A histidine on an exposed strand marked the middle of the binding site on the target, a cation transporter, whose sequence here may cover only one domain. Around it lay leucines and valines, with a glycine-rich turn to one side and a charged loop to the other.

Target sequence: MKLHDLTSHARAGHIEELNLISLEGGIYLLEARIDGRSHSLDDGRGHAVHLRSVEHAREVLHEFPELPFHLVHSVVHDEMCGMEADSRDTLRVPMSTRTSH

The starting design was a helical minibinder of 87 residues: SRARRLAREQMRKFKRWLRKFIKLDRVAGLDAKKLIDQFDAALKAGDVRRMKAVLRQIQALRKKHPKYAKLFETIAYAMEEMIRLAQ

Modelled complex:
């Protein structure tokens, strides 16, 4: 889902929650839950947008209303990319979509 | 207050996750537990200054356990949010 479409869903109140998925290599993926389904932020060509930091993610989300937002980190799995990470060791922490003070 | 209650709920989830982490890596897990327990005590006391002091100590764990540096960054973000809620 492109950012424009995701933003439209956010303004319409369709987003149940946002998840920032921490991956190896200093990369984060943004995922939105809409109608019980997860939608990744992508570039419109089928490639997930790679965010470099939590602050980069907050910049992307600056127009969104305040929503449930979590940082998700897996500590044990050493070869996972994407949505099938081993969830038994996943740390999921709530955050604000706004810049911290 | 509601904000403080939310911070307490986050702390309970955090401790539940921590028990699993200790089983995976006891040395790093016990180091994290020490700081998380200090943070929890500060949260219960409403001592925001002490909560911030513990947040700063997370940086030492990133250097001590570089394999988990990104994990300790994640823990630092969680502590930052609980501080925001407690203020």
């Amino acid at each position: 889902m492109k950012l424009h479409d995701l933003t439209s869903h956010a303004r319409a109140g369709h987003i149940e929650e946002l998840n920032l998925i921490s991956l190896e290599g200093g990369i984060y993926l943004l995922e939105a839950r809409i109608d019980g389904r997860s939608h990744s932020l992508d570039d419109g060509r089928g490639h997930a947008v790679h965010l470099r930091s939590v602050e980069h993610a907050r910049e992307v989300l600056h127009e969104f209303p305040e929503l449930p937002f979590h940082l998700v980190h897996s500590v044990v799995h050493d070869e996972m990319c994407g949505m099938e990470a081993d969830s038994r060791d996943t740390l999921r922490v709530p955050m604000s979509t706004r810049t911290s003070h | 207050s509601r904000a403080r209650r939310l911070a307490r709920e986050q702390m309970r989830k955090f401790k539940r996750w921590l028990r699993k982490f200790i089983k995976l890596d006891r040395v790093a897990g016990l180091d994290a537990k020490k700081l998380i327990d200090q943070f929890d005590a500060a949260l219960k006391a409403g001592d925001v200054r002490r909560m911030k002091a513990v947040l700063r100590q997370i940086q030492a764990l990133r250097k001590k356990h570089p394999k988990y540096a990104k994990l300790f960054e994640t823990i630092a973000y969680a502590m930052e949010e609980m501080i925001r809620l407690a203020q």

All structures were predicted, and every effect described here came from comparing computed assessments of the interface, with nothing measured. Each candidate carried one or more replacements and was compared with the reference, the best design up to that point.

At the start, helix 1 of the binder laid Q10 against target P94, and F14 and W17 against target L91. Helix 4 supplied the other contacts, running from K70 beside target S22, L23 and Y28, through T74 on the central histidine, H73, to E81 at target P94, M95 and S96.

K70L, in binder helix 4, was expected to reduce affinity. The lysine had formed hydrogen bonds with target S22 and the backbone of L23 while resting on Y28. A leucine side chain cannot make such bonds, but the candidate could not be placed reliably on the target, so the cause remained uncertain.

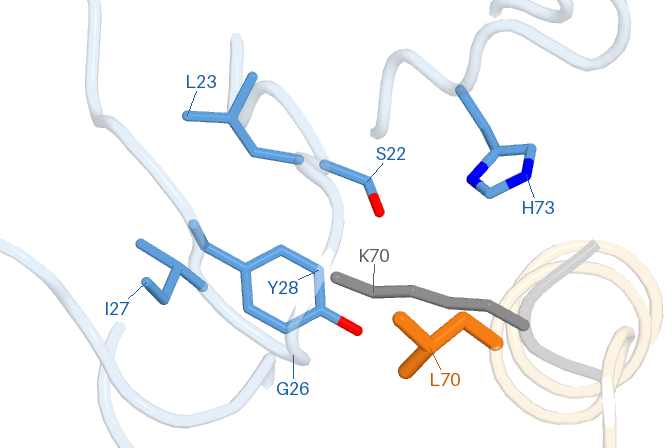
K70L beside target S22, L23, Y28 and H73, with the old side chain in gray, the new one in orange and target residues in blue. These views use one predicted model apiece and draw its polar contacts as dashes; only those that persist from model to model count as bonds in the text.

F21Y, in helix 1, was expected to leave affinity about the same. The phenylalanine had only grazed target V75, whereas the tyrosine sat against it. Binder K20 gained a salt bridge to target D89 and binder T74 a hydrogen bond to target H73, but helix 4 lost contacts with target V75, V93 and M95. These shifts may have cancelled out, and the replacement was not kept.

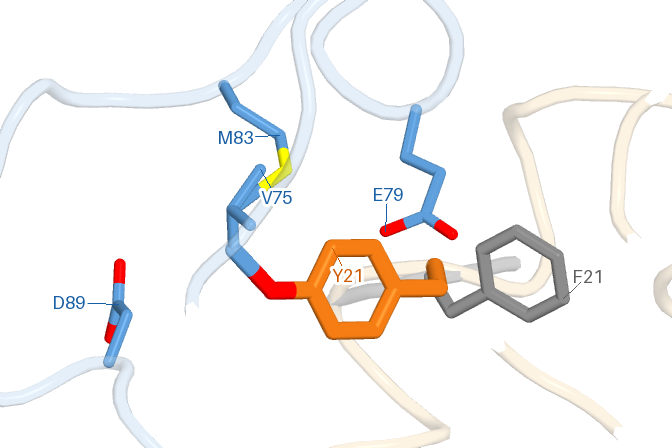
F21Y near target V75, E79, M83 and D89, with the old binder superimposed on the new pose.

With K70V, no real change in affinity was expected either. Valine gave up the lysine's contacts with target S22, L23 and Y28 and leaned on H73 instead. The lysine's hydrogen bonds may have been worth little overall, or the new contact may have compensated. The starting design remained the reference.

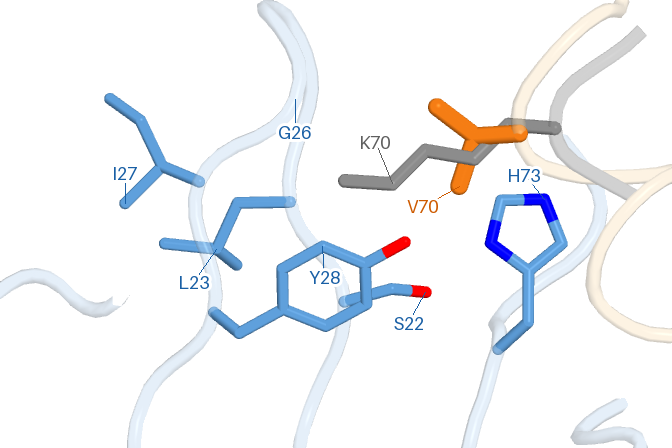
K70V among target S22, L23, Y28 and H73.

K70Q was expected to enhance affinity greatly. Glutamine kept the hydrogen bonds to target S22 and the L23 backbone, added others to the backbone of G26 and I27, and nestled against E24, G26 and Y28. Its neutral amide can both donate and accept hydrogen bonds, which probably suited the exposed backbone of this turn. Elsewhere, binder K20 and L24 reached target D89 and V75, and the backbone of binder L71 bonded to target E24, although helix 4 lost contacts at target V93, M95 and S96. This candidate became the reference.

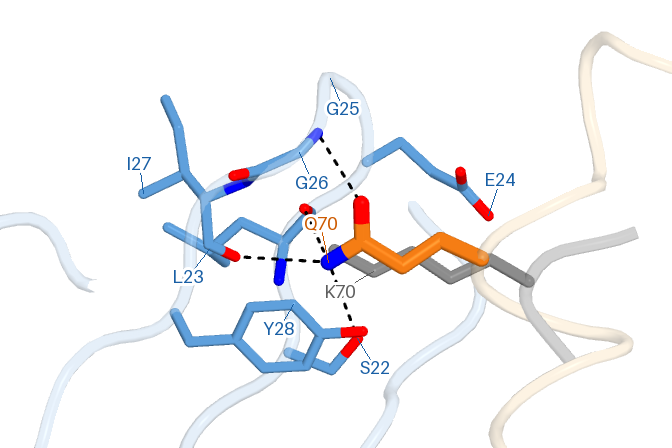
K70Q and the target stretch from S22 to Y28.

Q70N was expected to give a weaker binder. Asparagine still touched target G26 and Y28 and bonded to the L23 backbone, but the bonds to S22, G26 and I27 were gone. It carries the same amide on a chain one carbon shorter, apparently too short to engage the whole turn. Glutamine stayed.

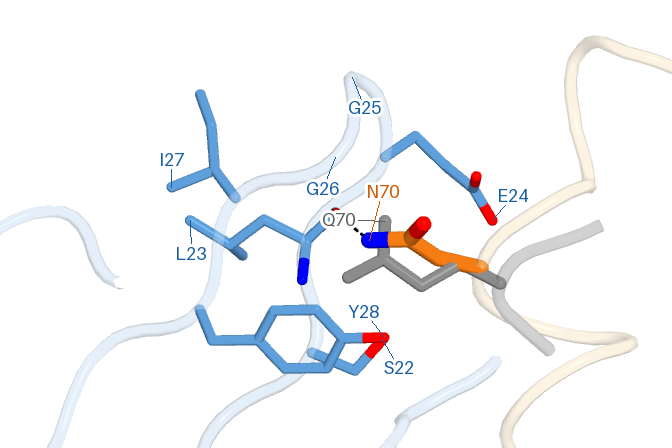
Q70N with target S22, L23, G26, I27 and Y28.

K67R, in the binder loop before helix 4, was expected to lower affinity. The lysine had only brushed target E24, and the arginine found no lasting partner. Binder Q70 and L71 also lost contacts with target E24, and binder K20 with D89. Although the charge was conserved, the bulkier group may have unsettled the start of the helix, and it was not adopted.

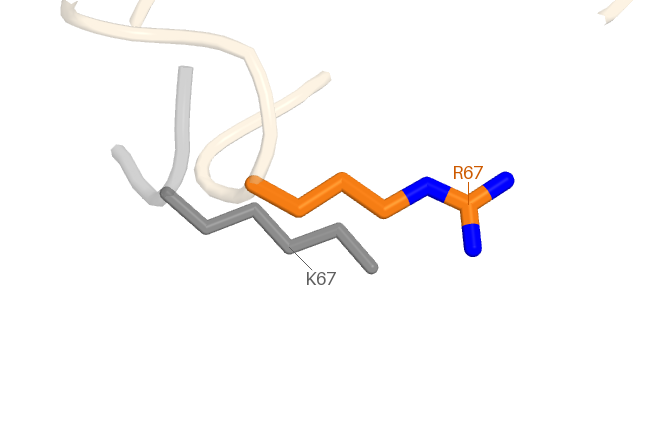
K67R on the binder, with no target residue near enough to be drawn.

The pair R16K+Y68E was expected to reduce affinity sharply. Position 16, in helix 1, had no consistent target contact with either side chain. In the binder loop, Y68 had lightly touched target E24, while the glutamate did not, and contacts from binder Q70 and L71 to E24 disappeared too. Repulsion between the glutamates was plausible, but neither replacement was tested alone. Both were dropped.

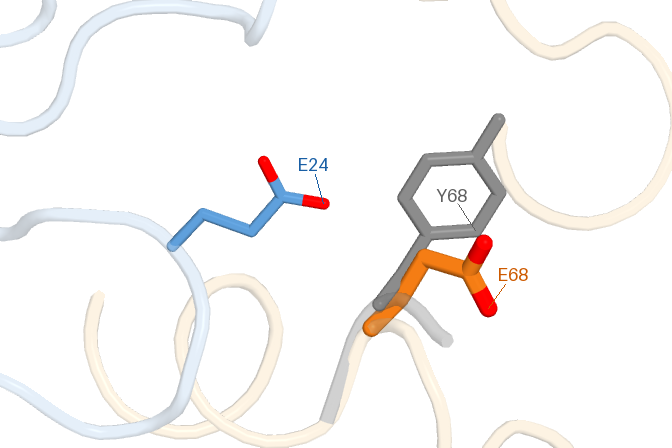
Y68E shown with target E24.

L71Y, in binder helix 4, was expected to make a stronger binder. The leucine had lain against target H73, with a backbone hydrogen bond to E24. Tyrosine lost that bond but covered both H73 and V75. In helix 1, W17 now met target H73 and bonded to its backbone, while Q10 traded target P94 for a bond to the R92 backbone. The broad ring probably filled this surface better and helped seat the neighbouring helix. It joined K70Q in the reference.

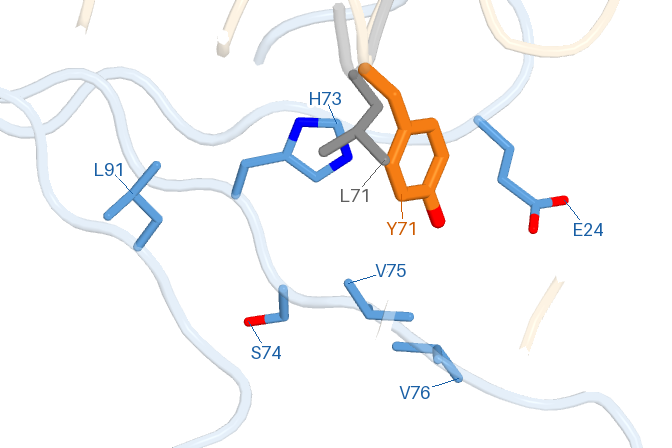
Binder L71Y with target E24, H73, V75 and L91.

A much weaker binder was expected from T74W. The threonine, in the middle of helix 4, had fitted against target L71 and H73 and hydrogen-bonded to the histidine. With tryptophan, no dependable bound arrangement emerged. There was probably too little room for so large a ring at the centre of the interface, and threonine was retained.

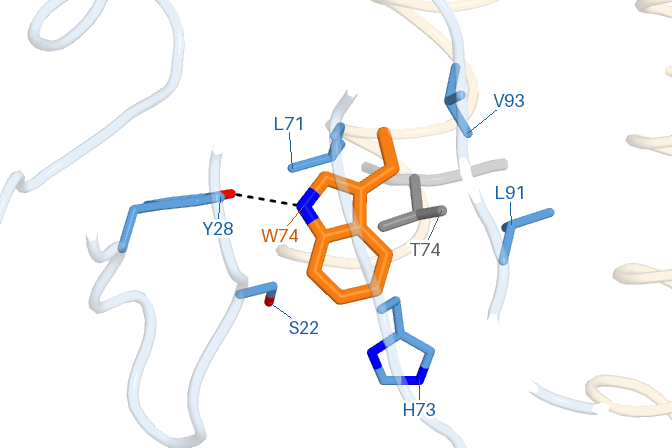
T74W amid target Y28, L71, H73, L91 and V93.

K20Y+Y71I was expected to cut affinity substantially. In helix 1, K20 had touched target V75 and formed a salt bridge with D89, whereas the uncharged tyrosine merely lay along R88 and D89. Isoleucine at binder position 71 kept target H73 but lost V75, and binder W17 lost its hold on H73. The missing charge, the missing ring at 71 or both could have been responsible, and the reference stood.

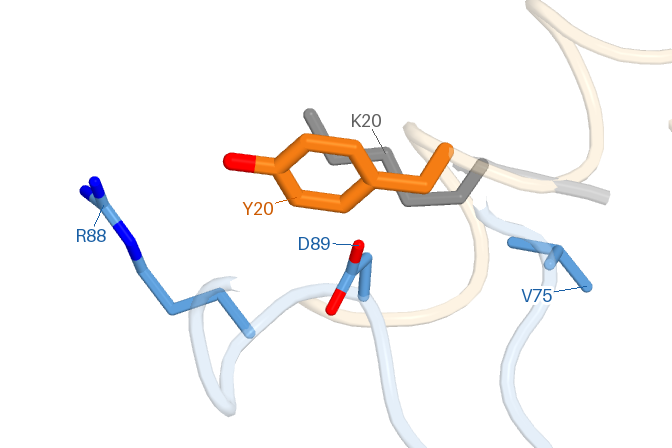
K20Y next to target V75, R88 and D89.

K13Q+E81Y was expected to enhance affinity. In helix 1, K13 had scarcely reached target L91, while glutamine settled against it and hydrogen-bonded to the backbone of R92. In helix 4, position 81 touched target P94 both before and after. An amide suits an exposed strand edge and an aromatic ring suits proline, so either might have helped. Both were carried forward alongside K70Q and L71Y.

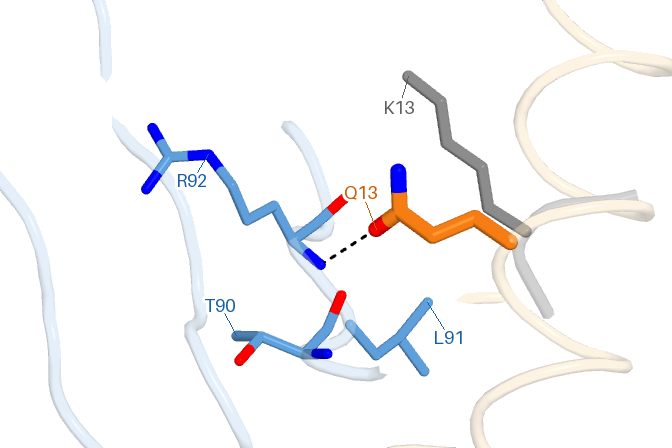
K13Q alongside target T90, L91 and R92.

Y81E, which restored the glutamate while keeping Q13, was expected to reduce affinity greatly. Either side chain contacted target P94, and the only contact lost was between binder A78 and target V93, too little to explain the size of the effect. The comparison did isolate Y81 as important in this background, perhaps because a ring covers a nonpolar patch more favourably than a carboxylate does. The tyrosine stayed.

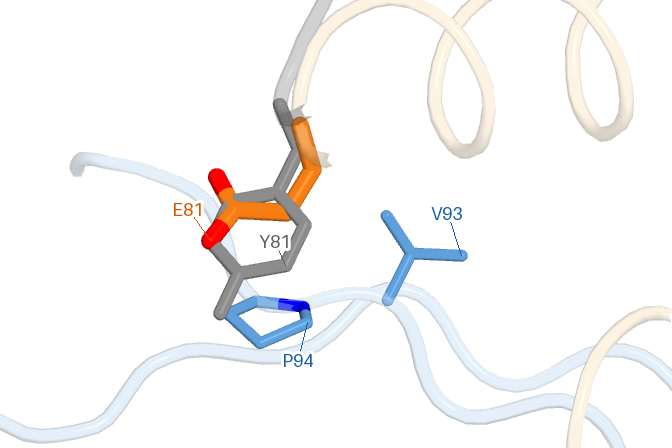
Y81E beside target V93 and P94.

W17N was expected to yield a far weaker binder. From helix 1, the tryptophan had spanned target H73, V75, T90 and L91 and bonded to the H73 backbone. Asparagine offered only a hydrogen bond to the backbone of target R92, while binder Q13 lost target L91 and R92, and binder K20 lost V75. A small polar group apparently could not replace the broad ring or support its neighbours, so W17 was kept.

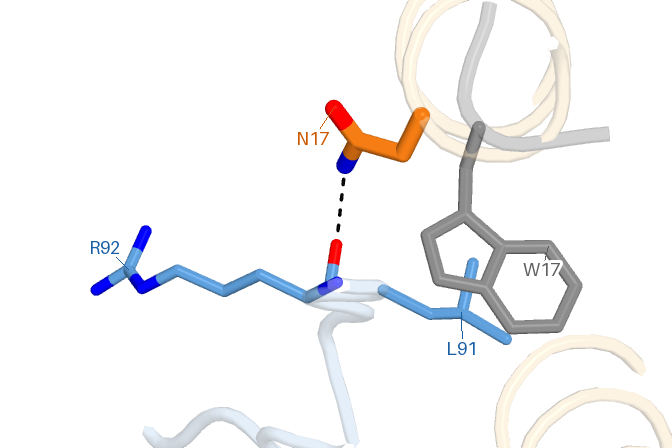
W17N near target L91 and R92, with the old binder overlaid on the new pose.

For Y77I, in helix 4, expected affinity was essentially unchanged. Both side chains rested on target V54 and L71, with isoleucine reaching V93 in place of M95. Among other shifts, binder R16 gained a bond to the backbone of target R88, and binder E73 lost its bond to target Y28. This patch seemed to accept either aromatic or aliphatic bulk. The reference kept its tyrosine.

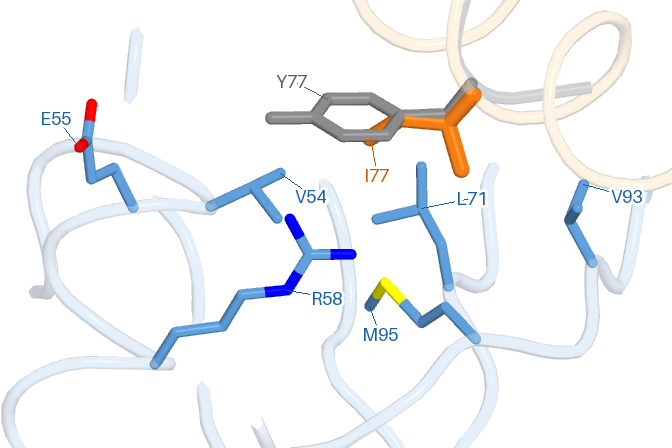
Y77I facing target V54, L71, V93 and M95.

The candidate with E73M, also in binder helix 4, was expected to bind about as well as the reference. The glutamate's hydrogen bond to target Y28 gave way to a glancing contact from methionine. That bond probably added little, as is common where water competes for polar groups. The replacement was not taken up.

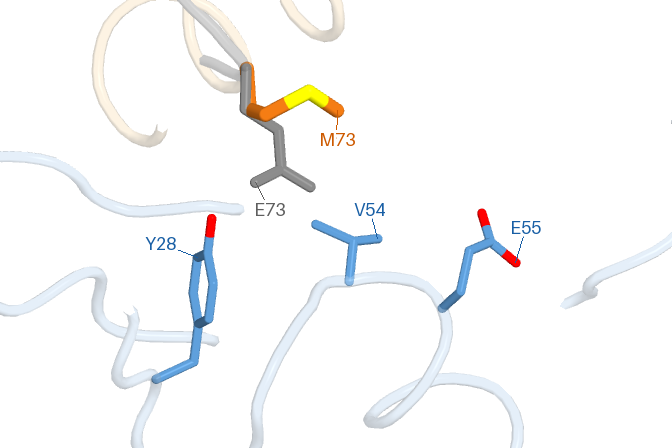
Binder E73M with target Y28, V54 and E55.

W17Y+Q70D was expected to have little net effect on affinity. Tyrosine covered the same target residues as tryptophan, H73, V75, T90 and L91, and hydrogen-bonded to H73. Aspartate abandoned the glutamine's network at the target turn and instead touched and bonded to H73, which lost its bond to binder T74. The new histidine contacts may have offset the loss of the turn, but the share of each replacement could not be separated. The reference was unchanged.

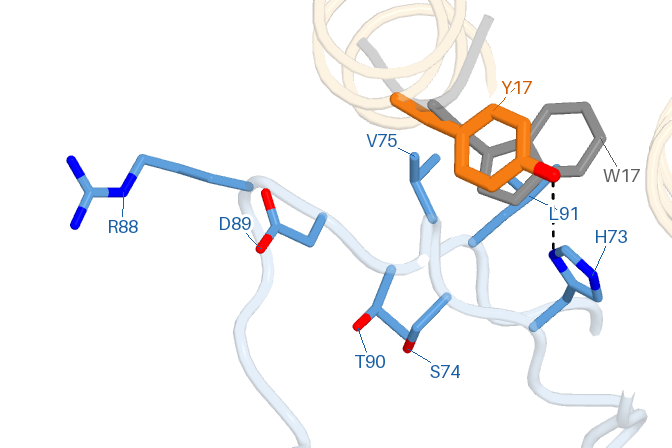
W17Y among target H73, V75, T90 and L91.

T74L was expected to reduce affinity. Leucine preserved the threonine's contacts with target L71, H73 and L91 but had no hydroxyl to bond with H73, and the bond from binder W17 moved from that histidine's backbone to its side chain. Together with T74W, this suggested that the position favoured a small residue, with the hydroxyl a possible further benefit. Leucine was set aside.

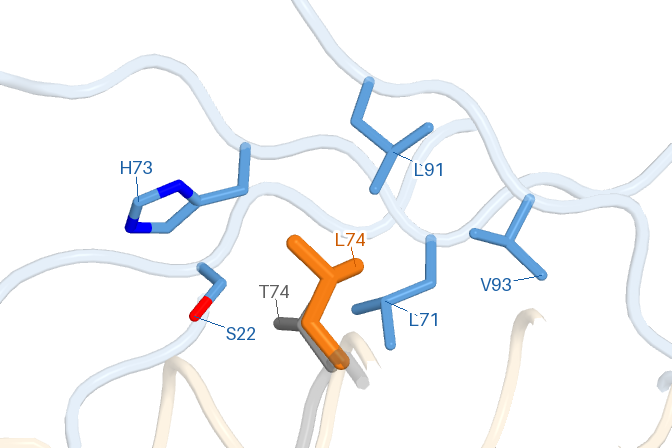
T74L surrounded by target L71, H73, L91 and V93.

A weaker binder was expected with Q70L. Leucine still lay against target G26 and Y28 but made none of the glutamine's hydrogen bonds to S22 or the backbone of L23, G25, G26 and I27. Binder T74 also lost its contact with target L71 and its bond to H73. Occupying the turn without satisfying its polar groups probably carried a cost, and Q70 remained.

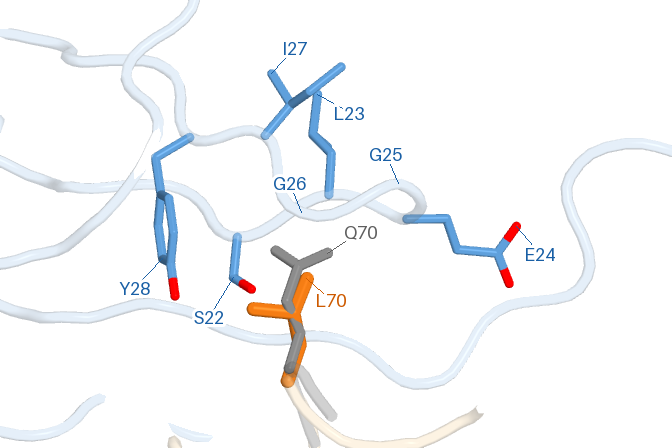
Q70L at the target segment from S22 to Y28.

R16A+W17K was expected to bring a large reduction in affinity. Binder R16 had only skimmed target R88, and alanine made no stable contact. Lysine at 17 left target H73, V75 and L91 for the loop from R88 to T90, bonding to its backbone. Binder K20 lost target V75, and binder T74 its bond to H73. Loss of the aromatic ring was the likelier cause, given W17N, though a contribution from R16A could not be excluded. Neither was kept.

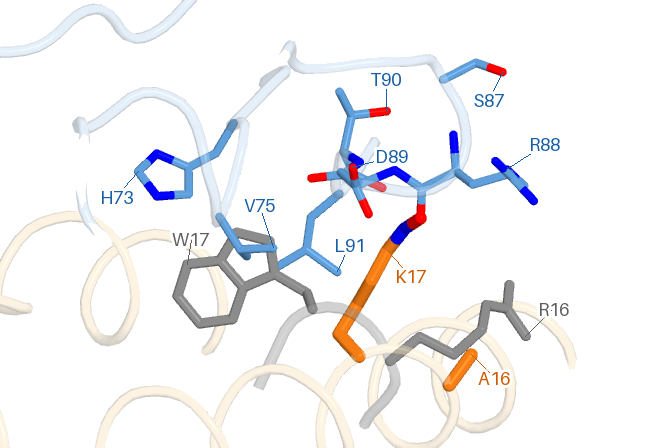
R16A+W17K with target H73, V75 and the stretch from S87 to L91.

The best design overall was K13Q+K70Q+L71Y+E81Y, which had a confidently predicted interface and was expected to be a far stronger binder than the start.

Its sequence: SRARRLAREQMRQFKRWLRKFIKLDRVAGLDAKKLIDQFDAALKAGDVRRMKAVLRQIQALRKKHPKYAQYFETIAYAMEYMIRLAQ

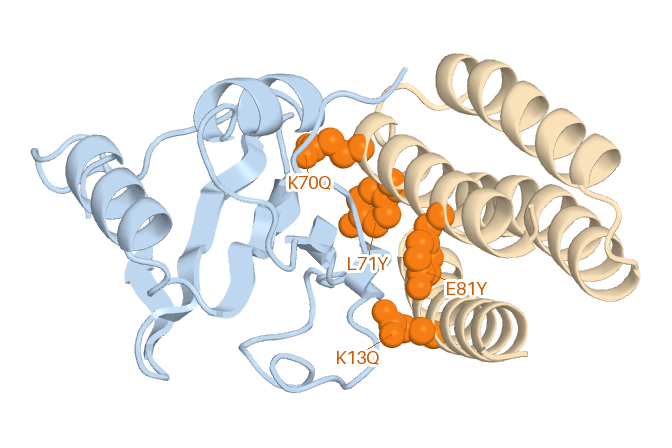
The whole final complex, with the target in pale blue, the binder in pale orange and the side chains that differ from the start as orange spheres.

Taken together, the predictions favoured a binder that gathered two helices around target H73. On helix 4, they favoured glutamine at 70 to reach the backbone of the target's glycine-rich turn, tyrosine at 71 over target H73 and V75, a small threonine at 74 against target L71, H73 and L91, and tyrosine at 81 on target P94. On helix 1, they favoured a large aromatic residue at 17 across target H73, V75, T90 and L91. Binder Q13 at the backbone of target R92 and binder K20 at target D89 added polar contacts, though neither was tested alone. Binder positions 21, 73 and 77 tolerated the alternatives tried, while tyrosine at 17 and aspartate at 70 were tolerated as a pair and were not tried separately.

The predictions disfavoured leucine or asparagine at binder position 70, larger hydrophobic residues at 74, nonaromatic polar residues at 17 and glutamate at 81. They also went against K20Y+Y71I and against both candidates that altered the binder loop at 67 or 68, even though that loop hardly met the target.